# An antibody Fv against a Fido domain-containing protein

The target was a Fido domain-containing protein from Halobacteria.

Target sequence: MSDELPTAKEILATHELVEEHWDLKYRGTRVAAPRLKFKRLLRRVSESEPVYPRAAALLREIATEHYFEDGNKRTAWLTMRDYLDRHGEKPADTGETAVQVMKRIRRFDTEELAIWLVTGDLDHDKLEP

Starting Fv, with heavy (HC) and light (LC) chains each numbered sequentially: VH: QVQLQESGPGLVKPSETLSLTCTVSGFSDSSYRLHWVRQAPGKGLEWLGVISGGGTTYYNTPFTSRLTISVDTSKNQFSLKLSSVTAADTAVYYCARADNRVLLHWGQGTLVTVSS VL: EIVLTQSPDFQSVTPKEKVTITCRASQSVGTILHWYQQKPDQSPKLLIKHGSELESGIPSRFSGSGSGTDFTLTINSLEAEDAATYYCQQKLYQPYTFGQGTKLEIK

Predicted complex (target, then binder):
Amino acid sequence: MSDELPTAKEILATHELVEEHWDLKYRGTRVAAPRLKFKRLLRRVSESEPVYPRAAALLREIATEHYFEDGNKRTAWLTMRDYLDRHGEKPADTGETAVQVMKRIRRFDTEELAIWLVTGDLDHDKLEP
Amino acid sequence: QVQLQESGPGLVKPSETLSLTCTVSGFSDSSYRLHWVRQAPGKGLEWLGVISGGGTTYYNTPFTSRLTISVDTSKNQFSLKLSSVTAADTAVYYCARADNRVLLHWGQGTLVTVSS
Amino acid sequence: EIVLTQSPDFQSVTPKEKVTITCRASQSVGTILHWYQQKPDQSPKLLIKHGSELESGIPSRFSGSGSGTDFTLTINSLEAEDAATYYCQQKLYQPYTFGQGTKLEIK
Repeated sequence: MSDELPTAKEILATHELVEEHWDLKYRGTRVAAPRLKFKRLLRRVSESEPVYPRAAALLREIATEHYFEDGNKRTAWLTMRDYLDRHGEKPADTGETAVQVMKRIRRFDTEELAIWLVTGDLDHDKLEP
Repeated sequence: QVQLQESGPGLVKPSETLSLTCTVSGFSDSSYRLHWVRQAPGKGLEWLGVISGGGTTYYNTPFTSRLTISVDTSKNQFSLKLSSVTAADTAVYYCARADNRVLLHWGQGTLVTVSS
Repeated sequence: EIVLTQSPDFQSVTPKEKVTITCRASQSVGTILHWYQQKPDQSPKLLIKHGSELESGIPSRFSGSGSGTDFTLTINSLEAEDAATYYCQQKLYQPYTFGQGTKLEIK
């Protein structure tokens, strides 16, 4: 059994909550067969080992693959939060810095994000516009 | 000031369930993470699992079928139950509170001996 | 699971000497490596967090260094009260793991 990874169905359900909670202007998925796409994504994520490297991979993959019309970053964040919570953990940084990291997430690799999730430490030069 | 104290029976028979309580004082909110760690006599430290303030748990792989960690937030008490014990489960059991992801506050530990 | 291998397992040392203990991880743990001291019949006590950060109230003769896979705990002028077993721990990967321990005795 995987170590509490979400299912594709759970990620889709999380996104529906994001659409409702934030009243998103653009809704739904932009891809065909989204359940299959997320199953493939989850196989890639599973190549990282639990807990923080896998949480970071989950965050990065969902945020960057853009399977949804809108709310990809918020869905990625909540999915990662739920994953860490299932393991008795939470990200160190949840404030304005987290927003800036998410806007520039492609600038960070999975190892950098894993360390950031544990400690809040990161290369602040990568947050500049 | 955070203080932790383990309690429970010091002797448990094989095949029965080991049951311990960790009482915590001085903790302030649900950001709390509580870990259980054990140490067999003369051996090193072994991480057993963690519980969040919301009651979500994660257990070390060898213990997933036998271990239950729970919390009663109204009493500031955490519980550990380990079923189907053998002599290999004889150890000092510690509870520890994580602060900044580090096990900062430890209880004094309680020895549990598994013997007929 | 991440294996942490400490060296040495045991060392008998003279007071005032410098002691170096190493911890090697089977794969990179970044900076998420901590050091604990356990005196006989006591619970573990945090010394160093995140590879090199000295915990409040810990004597400055203790220091830590390293990142990735290779970490070192140093005691610069050993005192009799430092007779203990020392453990490294990683908390980047679950299950969280400890090194096997390094026992220091004072002569």

All structures and outcomes here are computed predictions, untested by experiment.

## 1. LC S28R

Introducing LC S28R was predicted to lower binding relative to the starting sequence. In CDR-L1, the serine had only grazed target E111. The arginine variant could not be placed reliably on the target, so contacts offered no explanation. The starting Fv remained the parent sequence.

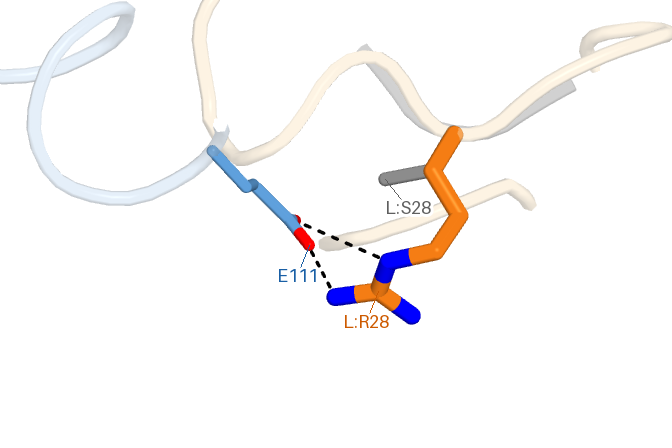
LC S28R near target E111, with the old side chain in gray, the new one in orange and target residues in blue. Here and below, any dashes link polar atoms that lie close in one sampled model; some don't hold up in repeat predictions, and the text doesn't count them.

## 2. HC T56S

When HC T56S was introduced, the modelled complex was tighter. This CDR-H2 threonine had hydrogen-bonded to target D85 and rested against target D85 and R86. Serine kept those contacts and added a bond to the target D85 backbone, perhaps because losing the methyl group let its hydroxyl settle more freely. Elsewhere, HC R33 and HC R101 gained hydrogen bonds to the backbones of target E89 and P91, respectively. The mutation was carried forward.

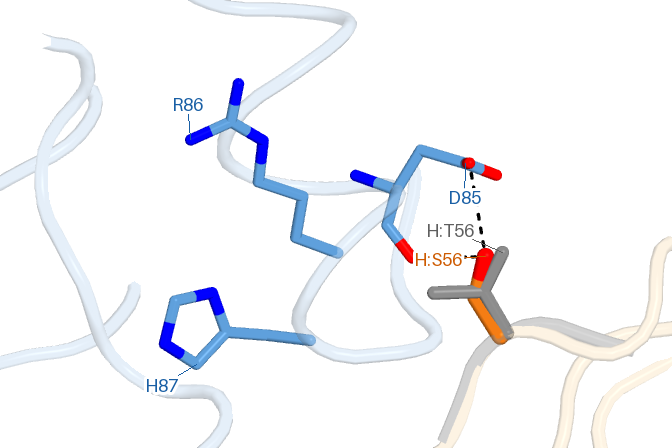
HC T56S with target D85, R86 and H87.

## 3. LC T31Y

As the predictions had it, LC T31Y was a gain for binding. Threonine and tyrosine alike only brushed target I115 from CDR-L1, and LC L92 lost its packing against target Y52, so the contacts did not account for the improvement. The tyrosine joined the parent sequence.

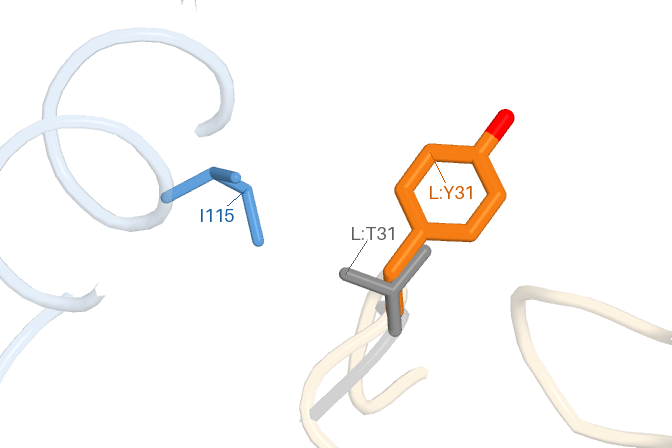
LC T31Y beside target I115.

## 4. HC S56T

The HC S56T variant was predicted to bind less tightly than the parent sequence. The restored CDR-H2 threonine lay against target D85 and R86 but lacked the serine's hydrogen bonds to that aspartate, and HC R101 lost contact with target A92. The extra methyl group may have made good hydrogen-bond geometry harder to reach. Serine was retained.

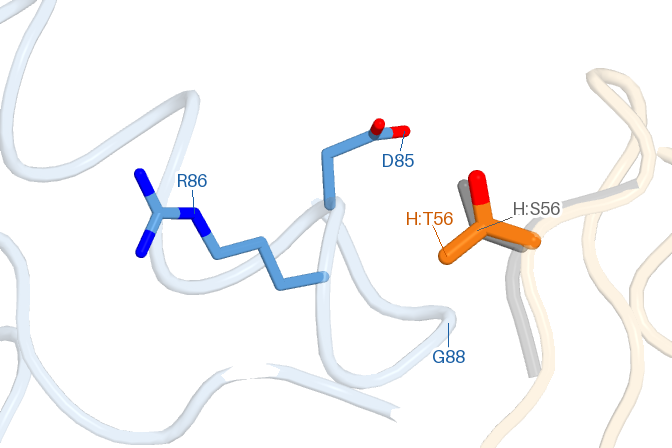
HC S56T with target D85, R86 and G88.

## 5. LC I32R/Q94N

With LC I32R/Q94N, computed binding came out far weaker than for the parent sequence. LC I32 in CDR-L1 had covered target I115 and V118, while LC Q94 in CDR-L3 had engaged target P50, V51 and H87. No dependable binding geometry emerged for the variant. A charge against a nonpolar patch or a shortened amide side chain could each have done harm, but their effects were not separated. Neither mutation was kept.

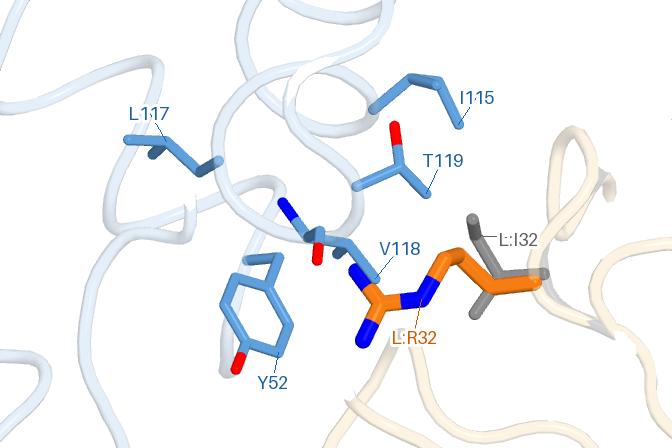
LC I32R, with the variant overlaid on the parent's pose, near target Y52, I115 and V118.

## 6. HC R101D/LC K91R

Introducing HC R101D/LC K91R raised predicted binding. In CDR-L3, the lysine had scarcely reached target Y52, whereas arginine, with its longer reach and broad guanidinium group, formed a salt bridge with target E89. In CDR-H3, aspartate kept the old arginine's packing against target V118 but gave up a hydrogen bond to that residue's backbone and a contact with target A92. HC S56 also lost its bond to the target D85 backbone.

The salt bridge plausibly helped, although neither mutation was tested alone. Both entered the parent sequence.

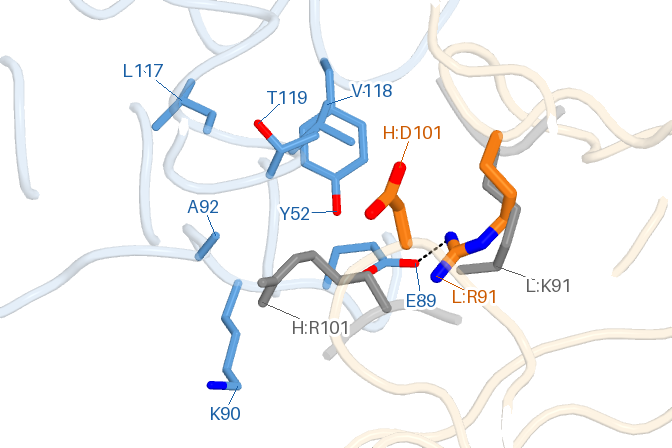
HC R101D/LC K91R with target Y52, E89, A92 and V118.

## 7. LC Q94L

When LC Q94L was introduced, the modelled complex was much weaker. Leucine preserved this CDR-L3 position's main-chain hydrogen bond with target P50 and its packing against target V51 and H87. Lacking an amide, it could not reproduce the glutamine's bond to the target H87 backbone, which suggested that filling the space was insufficient. Glutamine stayed.

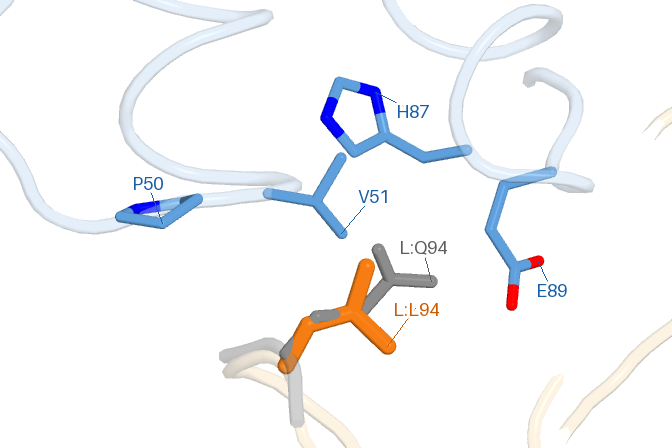
LC Q94L among target P50, V51, H87 and E89.

## 8. HC Y58E

By prediction, HC Y58E was a large loss for binding. The CDR-H2 tyrosine had hydrogen-bonded to target E4 and leaned on target H87. Glutamate still touched that histidine and even hydrogen-bonded to it, but the link to target E4 vanished, as did the packing of LC Q94 against target H87. Removing the ring and placing a negative charge near an acidic residue probably both carried a cost. The mutation was dropped.

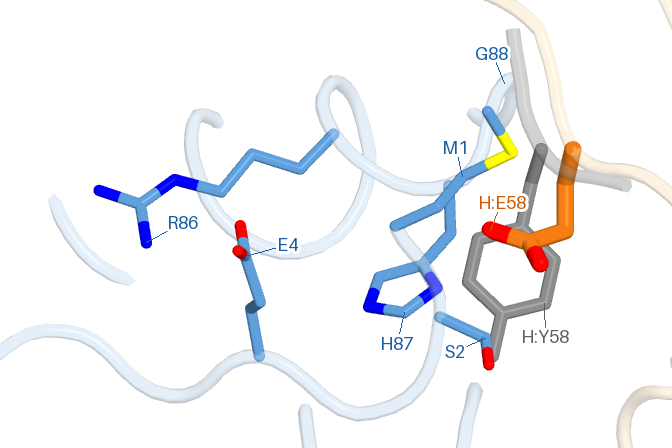
HC Y58E near target E4, R86 and H87.

## 9. HC D101M

The HC D101M variant was computed to bind far less tightly than the parent sequence. Methionine kept the CDR-H3 contact with target V118 and added one with target Y52. Hydrogen bonds also appeared from HC S56 to the target D85 backbone and from LC Y31 to target T119. These apparent gains left the decline unexplained, and aspartate was retained.

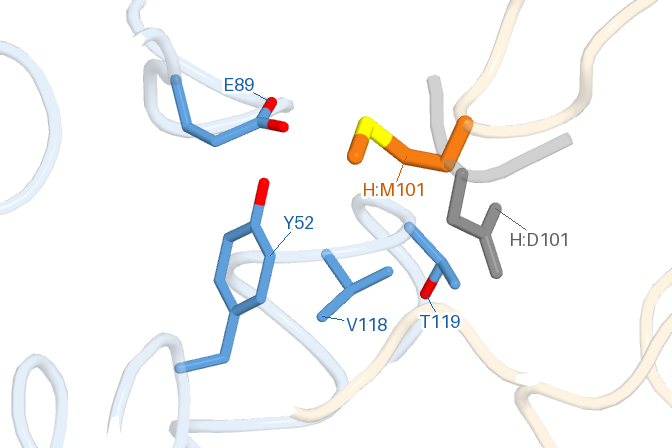
HC D101M with target Y52, E89, V118 and T119.

## 10. HC S56T/LC Y93D

With HC S56T/LC Y93D, predicted binding came out much weaker than for the parent sequence. The CDR-L3 tyrosine had spread across target E49, P50 and P53. Aspartate lost the proline contacts and brought its negative charge close to target E49. In CDR-H2, threonine this time kept the hydrogen bond to target D85 and added one to its backbone.

Lost ring packing and charge repulsion were likely contributors, but HC S56T had already been unfavorable alone, so the blame could not be apportioned. Both mutations were discarded.

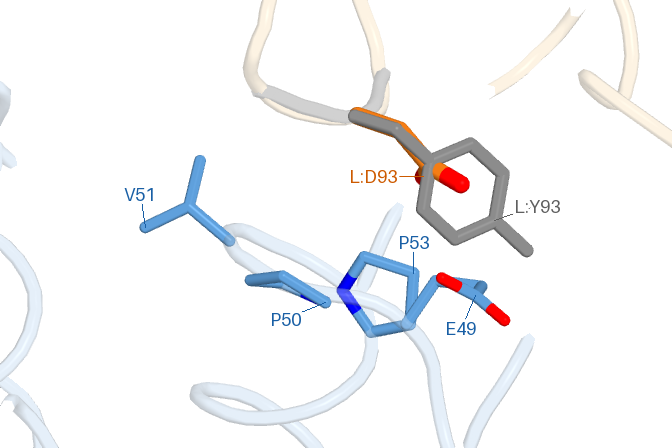
LC Y93D against target E49, P50, V51 and P53.

## 11. LC L92W

Introducing LC L92W lowered modelled binding. The CDR-L3 leucine had rested on target P53, and tryptophan extended that footprint to target A114, I115 and V118. However, LC I32 lost its contact with target I115, suggesting that the bulky indole competed with a neighbor for the same surface. Leucine stayed in the parent sequence.

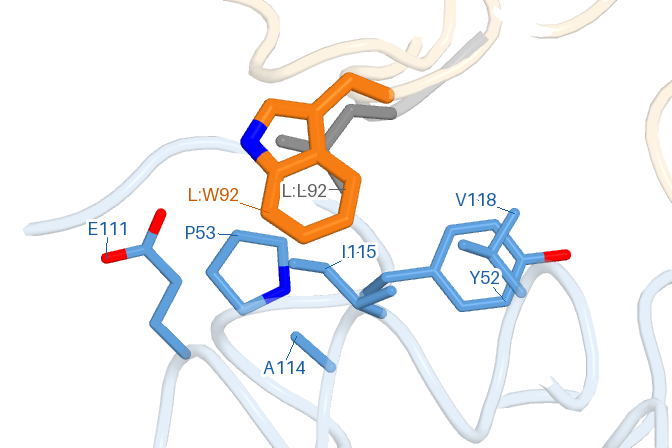
LC L92W with target P53, A114, I115 and V118.

## 12. LC Q94I

When LC Q94I was introduced, the predicted complex was far weaker. Isoleucine held the CDR-L3 main-chain bond to target P50 and nestled against target P50, V51 and H87, while the HC S31 backbone gained a bond to target K90. As with leucine, the hydrogen bond to the target H87 backbone disappeared, strengthening the inference that the glutamine amide mattered. The parent sequence was unchanged.

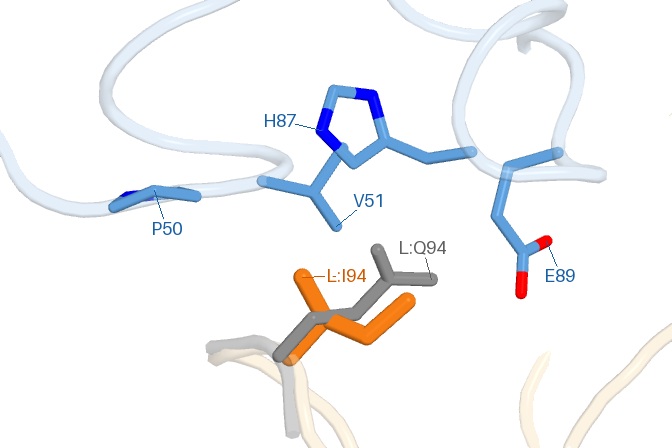
LC Q94I among target P50, V51, H87 and E89.

## 13. LC I32S

In the computed comparison, LC I32S was a heavy loss for binding. Where the CDR-L1 isoleucine had covered target I115 and V118, the small polar serine only skimmed the valine. LC Y31 also lost a hydrogen bond it had been making to target D121. LC L92 picked up contacts with target I115 and V118, but apparently could not replace the isoleucine's nonpolar fit. The mutation was not kept.

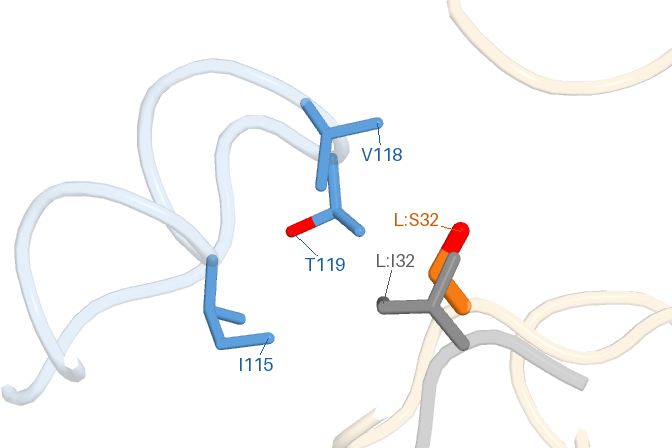
LC I32S beside target I115, V118 and T119.

## 14. HC Y58R

The HC Y58R variant was predicted to bind less tightly than the parent sequence. Arginine maintained the CDR-H2 contact with target H87 and replaced the hydrogen bond to target E4 with a salt bridge. The penalty was smaller than for glutamate, consistent with a better charge match, yet both results suggested that a neutral aromatic ring suited the site better. Tyrosine was retained.

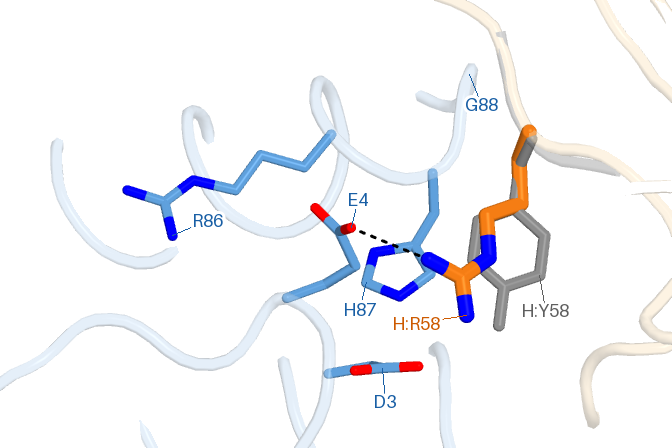
HC Y58R near target D3, E4 and H87.

## The resulting design

The best design carried HC T56S/R101D and LC T31Y/K91R. It was predicted to bind far better than the starting Fv, and its interface was modelled with confidence.

Final sequence: VH: QVQLQESGPGLVKPSETLSLTCTVSGFSDSSYRLHWVRQAPGKGLEWLGVISGGGSTYYNTPFTSRLTISVDTSKNQFSLKLSSVTAADTAVYYCARADNDVLLHWGQGTLVTVSS VL: EIVLTQSPDFQSVTPKEKVTITCRASQSVGYILHWYQQKPDQSPKLLIKHGSELESGIPSRFSGSGSGTDFTLTINSLEAEDAATYYCQQRLYQPYTFGQGTKLEIK

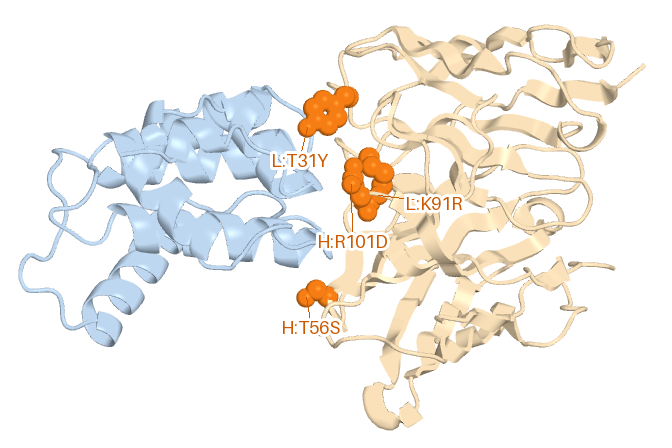
The whole final complex, with the target in pale blue, the Fv in pale orange and side chains that differ from the start as orange spheres.

## What the target asked of a binder

On the light chain, the predictions favored glutamine at LC 94, whose amide reached the target H87 backbone, and an aliphatic side chain at LC 32 over target I115 and V118. Leucine was preferred to tryptophan at LC 92. Tyrosine was favored at LC 31, which in the final complex met target I115 and D121, and probably also at LC 93, across target P50 and P53.

On the heavy chain, they favored a small hydroxyl side chain at HC 56 beside target D85, and a tyrosine at HC 58 spanning target E4 and H87. HC D101 and LC R91 were favored as a pair, with the arginine joining HC R33 and LC Y96 around target E89.

The predictions argued against aliphatic replacements at LC 94, a small polar residue at LC 32, either charge at HC 58 and methionine at HC 101. Arginine at LC 32, asparagine at LC 94 and an acid at LC 93 were also suspect, though seen only in double mutants. Added contacts did not reliably improve predicted binding, particularly when they displaced existing packing or hydrogen bonds.